# Fitting a minibinder to a bacterial sigma factor

An arginine, flanked by hydrophobic side chains, marked the centre of a largely helical site on the target, an RNA polymerase sigma-70 factor from Bacillales. The binder was a helical miniprotein of 71 residues. All structures and effects on binding described here came from computational prediction, with no laboratory measurement.

Target sequence: MKEKQDAELMRLVNEKHSHALEELYDRYIKLVYGFVMKFCNGNEDKAKEIIQLVFLRLWTTNSLYDPNQGSFVNWLLTITRNICIDYHRKEKRHTQQHQEEHEEIADPANEIEQRVNTSNIAEAKNKLPTAQRKLIDLLYWKGYSLSEIAKLEQEPLGTIKSRLHQALKGLRKHLKLEDIK

Starting binder: MSEEQEEFKLELEAAELQFDLLVPEDDVSEKVKKVRKLFEKLFKIVETDLEEAKELFDELEDLMAEVAKNR

Predicted starting complex, target first:
């Protein structure tokens, strides 16, 4: 995995090879964390939620990265930016929803799908065994690599990677993700 | 400032942050200079002419994609 190009890793992620997502995470977690923390003005709880959504989006997306459109870093930052904006819009809608209910606007399909995805992630995560749930939370806390988590938990890196593999399988099973394309 | 203007300004700020992360500060290429000049103009007009700002942002995104292709 370490010698593979980003485009090949992302193709493997689309094919649901969890080791490819592990490698992309290790390469890019510091970059994604830096962007999201700046967007959130240092709000760590908000940033943690957004970062989880970013890597879950990579795991669940049917979109292929196209090297002819630019670098993988730029593609990943575009996805990260869009998730940050979408998160902000949902946060704002919850605050102002009562004032606009008279105007109908509901995009019911989009809003329901987005609410279900957010609720499904929390619900699916809660269905995981405790060790797997703890690992998911640690991955998205302060931008730790898998090696750093292994040292923090005092466990072999291979054990952490195996636990992540099982966690991702569990999340996919419990999210009821439909292959939209 | 309207809600639509505030959301668009947030999109501009996020796009500029992305560009800053992609492109080194010492890159003085003509296309990079044009992108930064367009950001300056966009931040000036977002409050007064949102429709022109949206059109200019589409042009800016195309230029940013061209710059990203070489990075």

The binder's first helix formed most of the starting interface. Its Leu10, Ala14, Leu17 and Leu21 covered a hydrophobic strip that included the target's Leu31, Phe35, Phe39, Leu77 and Ile85. Its Gln18 hydrogen-bonded to the target's central Arg81 and nearby polar groups, while its glutamates paired with basic residues. Each round mutated the current lead, initially the starting binder, and was judged against it.

## Round 1

Glycine in place of Ala14, with arginine in place of Gln18, was predicted to be severely damaging. Ala14 had rested against the target's Phe39 and Arg81, while Gln18 had hydrogen-bonded to Asn74, Thr78 and Arg81 and touched Leu77. The variant could not be placed reliably. Glycine may have loosened the helix, and the new arginine may have been repelled by Arg81.

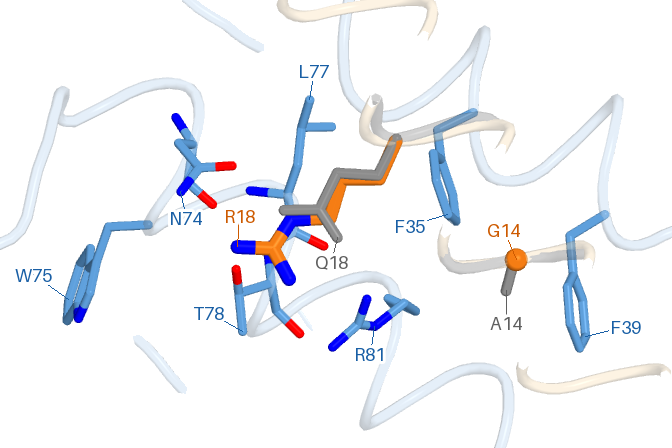
Arg18 and Gly14, laid onto the earlier pose, near the target's Phe39, Asn74, Thr78 and Arg81, with old side chains gray, new ones orange and target residues blue. The close-ups each come from a single predicted structure, whose polar contacts are dashed; some don't hold up in repeat predictions, and the text doesn't count them.

## Round 2

Serine in place of Leu10 and methionine in place of Arg71 were together predicted to be damaging. Leucine had nestled among the target's Phe39, Ile85 and His88, whereas serine only grazed the last two. The binder's terminal residue also lost a faint contact with the target's Ser71. Reduced hydrophobic burial at position 10 seemed the likelier cause.

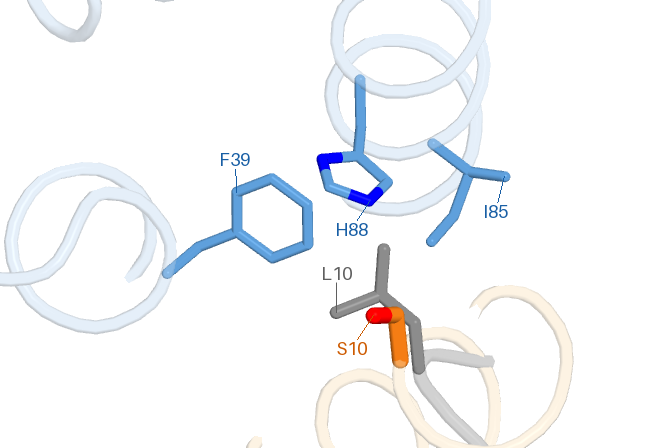
Serine in place of Leu10, beside the target's Phe39, Ile85 and His88.

## Round 3

The pairing of aspartate in place of Glu7 with isoleucine in place of Leu17 was predicted to be highly advantageous. Aspartate preserved the salt bridge to the target's Arg89. Isoleucine retained leucine's contacts with the target's Phe35 and Lys38 and added Phe39, while the binder's Ala14 now reached the target's Ile85. Branching close to the backbone may have seated the helix more snugly, although neither mutation was tested alone. Both entered the current lead.

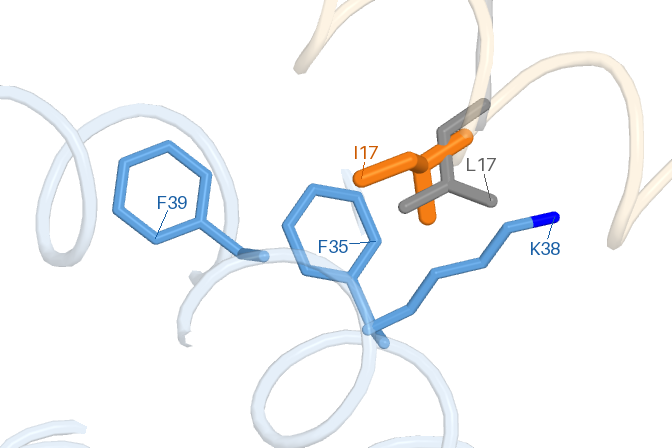
Isoleucine in place of Leu17, with the target's Phe35, Lys38 and Phe39.

## Round 4

Asparagine in place of Glu11, combined with alanine in place of Arg71, was predicted to be damaging. Glutamate's salt bridge to the target's Arg89 gave way to glancing contacts with Arg81, Ile85 and Arg89, and position 71 lost its light touch on the target's Ser71. A short, neutral amide probably suited this basic patch less well.

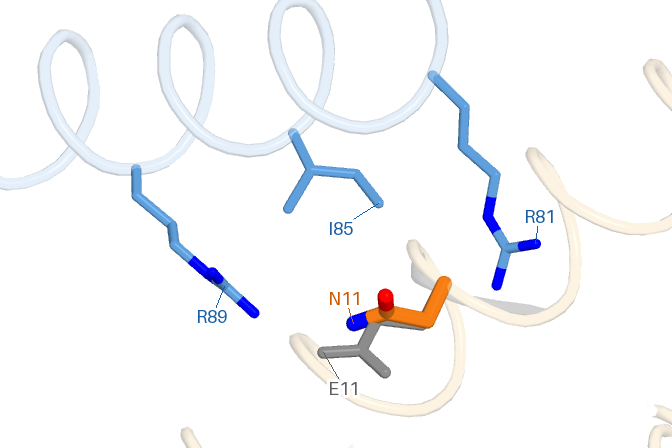
Asparagine in place of Glu11, near the target's Arg81, Ile85 and Arg89.

## Round 5

With phenylalanine in place of Ile17 and asparagine in place of Lys69, the change was predicted to be strongly damaging. The ring kept contact with the target's Phe35 and Lys38 but lost Phe39. The binder's Ala14 and Leu21 parted from the target's Ile85 and Leu31, respectively, suggesting that the added bulk had shifted the helix. Gains elsewhere, including hydrogen bonds from Asn69 in the third helix to the backbone of the target's Gln69 and Gly70, did not compensate.

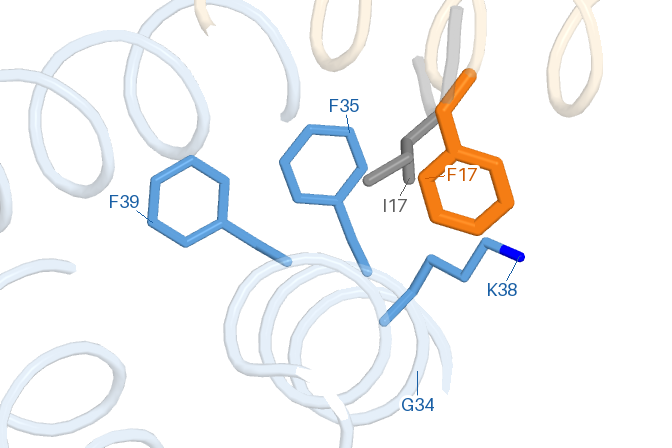
Phenylalanine in place of Ile17, alongside the target's Phe35, Lys38 and Phe39.

## Round 6

Introducing leucine in place of both Glu6 and Ala14 was predicted to be very damaging. Position 6 gave up its salt bridge to the target's Lys92, which the binder's Asp7 took over at the expense of its link to Arg89. Leu14 added the target's Phe35 to alanine's contacts, but the binder's Ile17 lost Phe39. The larger residue may have propped the helix away from the surface.

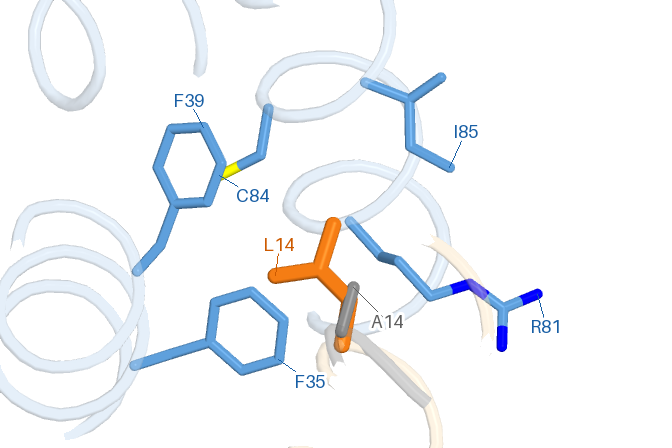
Leucine in place of Ala14, among the target's Phe35, Phe39, Arg81 and Ile85.

## Round 7

This round put aspartate in place of Leu10, isoleucine in place of Ala14, phenylalanine in place of Leu21 and tyrosine in place of Phe57, and was predicted to be severely damaging. No dependable binding mode emerged. The first three positions had covered the hydrophobic strip, with Leu21 against the target's Leu31, Phe35 and Leu77, while Phe57 had only brushed Arg81. Buried charge and crowding were both plausible causes.

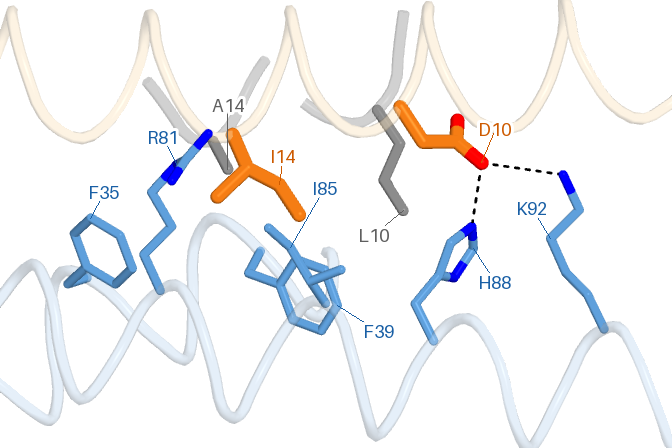
Isoleucine in place of Ala14 and aspartate in place of Leu10, with the target's Phe39, Arg81, Ile85 and His88.

## Round 8

Glutamine in place of Leu10, alongside glutamate in place of Gln18, was predicted to be heavily damaging, and the binder's placement became uncertain. Position 10 now offered a polar group to the target's Phe39. Glutamate, though matching glutamine in shape, lacks its hydrogen-bond donor, which probably served the backbone of the target's Asn74.

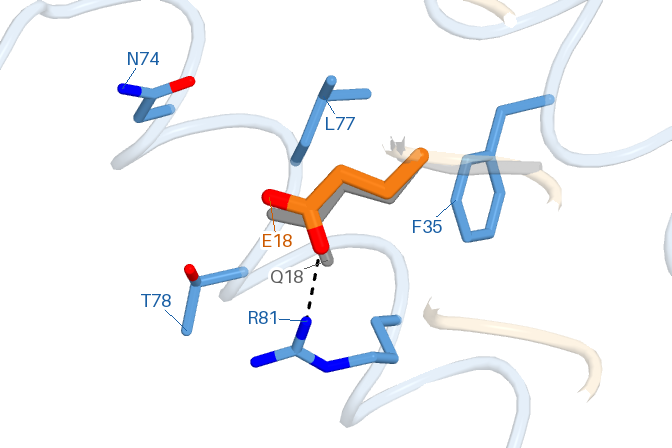
Glutamate in place of Gln18, near the target's Asn74, Leu77, Thr78 and Arg81.

## Round 9

The next variant carried lysine in place of Ala14, glutamate in place of Leu22, and leucine in place of both Phe57 and Glu61. It was predicted to be severely damaging, with no trustworthy arrangement of the complex. Leu22 had leaned on the target's Asn74, and Glu61 had formed a salt bridge with Arg81. Removing that acid while adding a long cation beside Arg81 may have been especially costly.

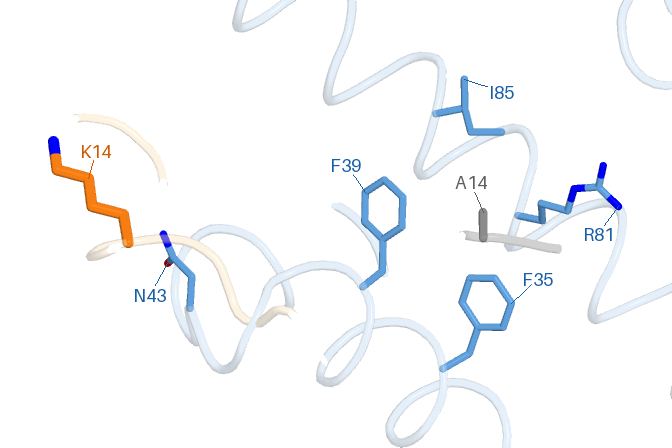
Lysine in place of Ala14, laid onto the earlier pose, near the target's Phe39, Arg81 and Ile85.

## Round 10

Isoleucine in place of Ala14, with aspartate in place of Glu25, was predicted to be strongly damaging. The model could not settle on an interface. Since Glu25 lay in a loop without lasting target contact, suspicion fell on position 14, where a branched side chain probably overfilled the space bounded by the target's Phe39, Arg81 and Ile85.

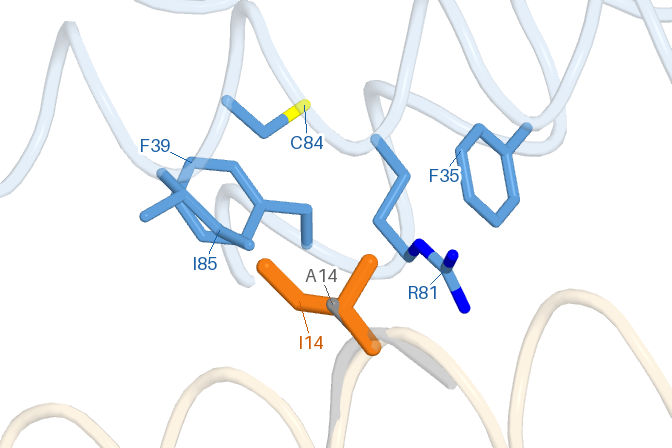
Isoleucine in place of Ala14, facing the target's Phe39, Arg81 and Ile85.

## Round 11

Together, tyrosine in place of Leu10 and arginine in place of Ala14 were predicted to be very damaging. Both original residues had touched the target's Phe39, and the variant's position was left in doubt. The larger side chains may have crowded this ring, with Arg14 also bringing like charge toward the target's Arg81.

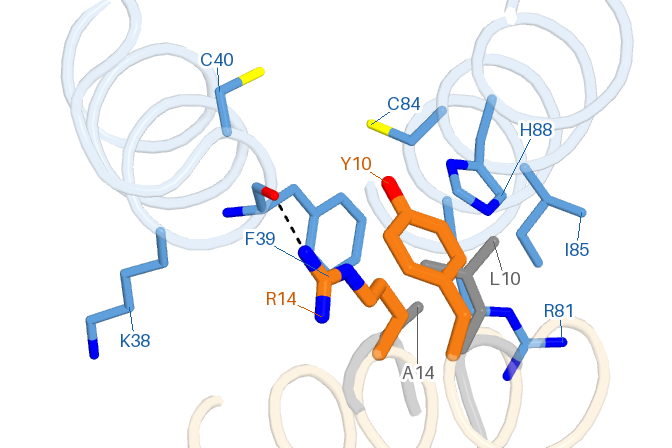
Arginine in place of Ala14 and tyrosine in place of Leu10, around the target's Phe39, Arg81, Ile85 and His88.

## Round 12

A variant with glutamate in place of Leu10 and leucine in place of Gln18 was predicted to suffer severe damage to binding. No credible complex resulted. Both mutations plausibly mismatched their surroundings: a charge replaced the hydrophobic contact with the target's Phe39, and leucine could not reproduce glutamine's hydrogen bonds to Asn74, Thr78 and Arg81.

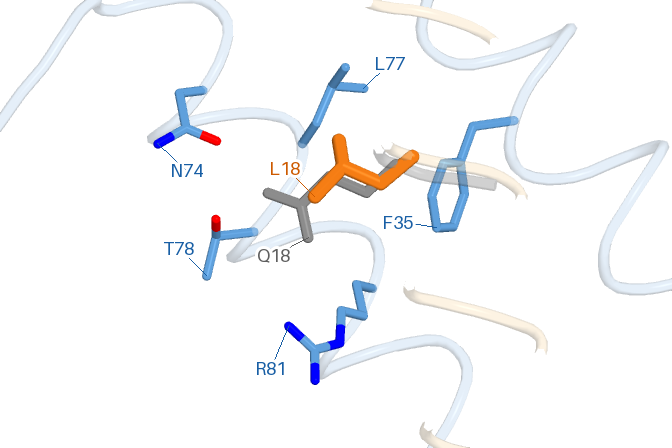
Leucine in place of Gln18, beside the target's Asn74, Leu77, Thr78 and Arg81.

## Round 13

Isoleucine in place of Glu6, glutamate in place of Asp7, tryptophan in place of Leu22 and arginine in place of Phe57 were jointly predicted to be highly damaging. The docking was too uncertain to reveal why. Ile6 could no longer pair with the target's Lys92, Trp22 may have crowded Asn74, and Arg57 may have repelled Arg81. Glu7 merely restored the starting residue, which had also paired with the target's Arg89.

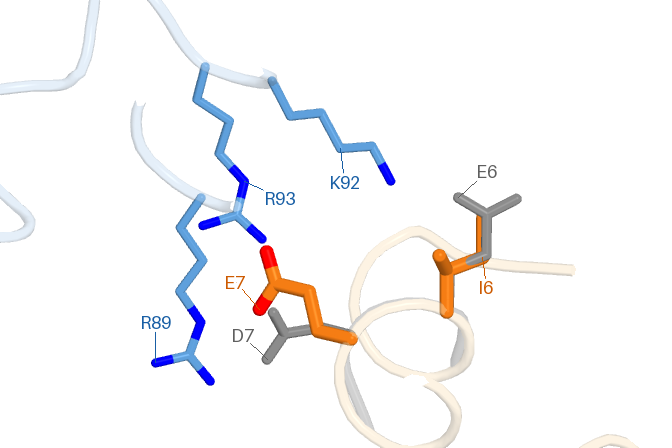
Isoleucine in place of Glu6 and glutamate in place of Asp7, laid onto the earlier pose, near the target's Arg89, Lys92 and Arg93.

## Round 14

Isoleucine in place of Leu10, with phenylalanine in place of Met64, was predicted to be advantageous. Isoleucine kept the same contacts with the target's Phe39 and His88. Phe64, in the third helix, skimmed the target's Asn74, where methionine had made no stable contact. These small differences did not clearly explain the gain. Both mutations joined the current lead.

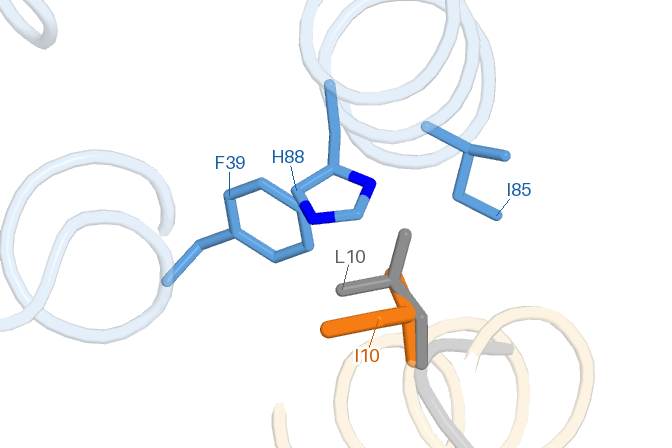
Isoleucine in place of Leu10, with the target's Phe39, Ile85 and His88.

## Round 15

Leucine in place of both Phe8 and Ala15, plus glutamate in place of both Asp20 and Asp26, was predicted to be advantageous. Leu15 lay against the target's Arg81, which alanine had only grazed, and the longer Glu20 turned a marginal contact with the target's Lys38 into a salt bridge. Positions 8 and 26 stayed out of regular contact. The added reach at the interface edges may have outweighed the loss of the bridge between the binder's Glu61 and Arg81. All four mutations were kept.

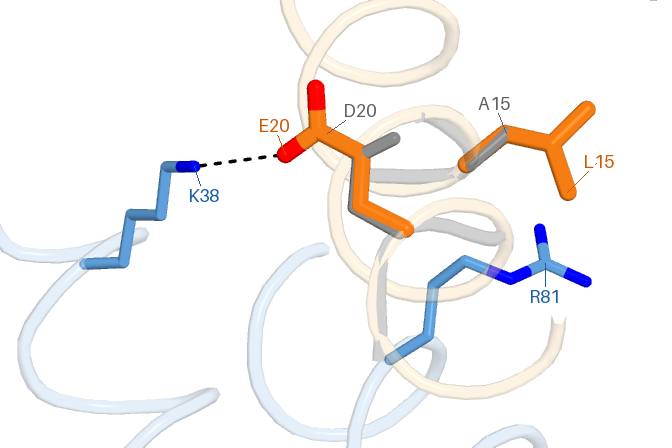
Leucine in place of Ala15 and glutamate in place of Asp20, with the target's Arg81 and Lys38.

## The resulting design

The best design combined the mutations of rounds 3, 14 and 15. It was predicted to be far superior to the starting binder, with a confidently modelled interface.

Final binder: MSEEQEDLKIELEALEIQFELLVPEEDVSEKVKKVRKLFEKLFKIVETDLEEAKELFDELEDLFAEVAKNR

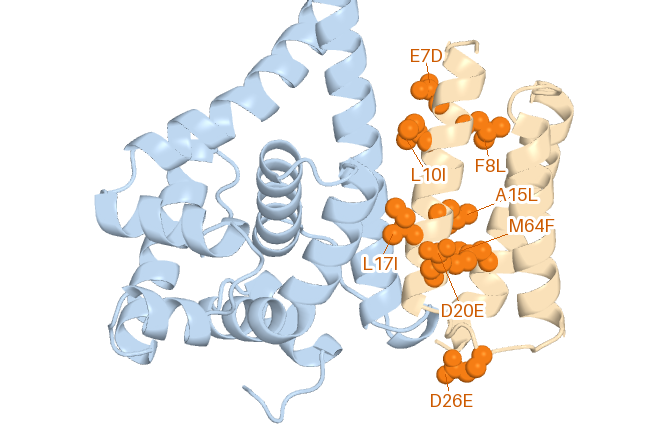
The final complex, with the target pale blue, the binder pale orange and side chains that differ from the start as orange spheres.

## What the target wanted from a binder

The predictions favored a helix laying medium-sized aliphatic residues along the target's hydrophobic strip: Ile10 against Phe39 and His88, Ile17 against Phe35, Lys38 and Phe39, and Leu21 against Leu31, Phe35 and Leu77. Between them, they favored a small alanine at binder position 14 and a glutamine at 18, able to donate and accept hydrogen bonds among the target's Asn74, Thr78 and Arg81.

At the margins, the preferred design set Leu15 against the target's Arg81 and Leu22 against Asn74 and Leu77. Its acids met the basic rim, with Glu6 and Asp7 at the target's Lys92, Glu11 at Arg89 and Glu20 at Lys38.

The predictions disfavored variants with polar residues at binder position 10, any tested replacement of Ala14 or Gln18, aromatic rings at 17 or 21, neutral residues at 6 or 11, or positive charge near the target's Arg81. Because mutations always came in groups, these position-specific preferences remained inferences.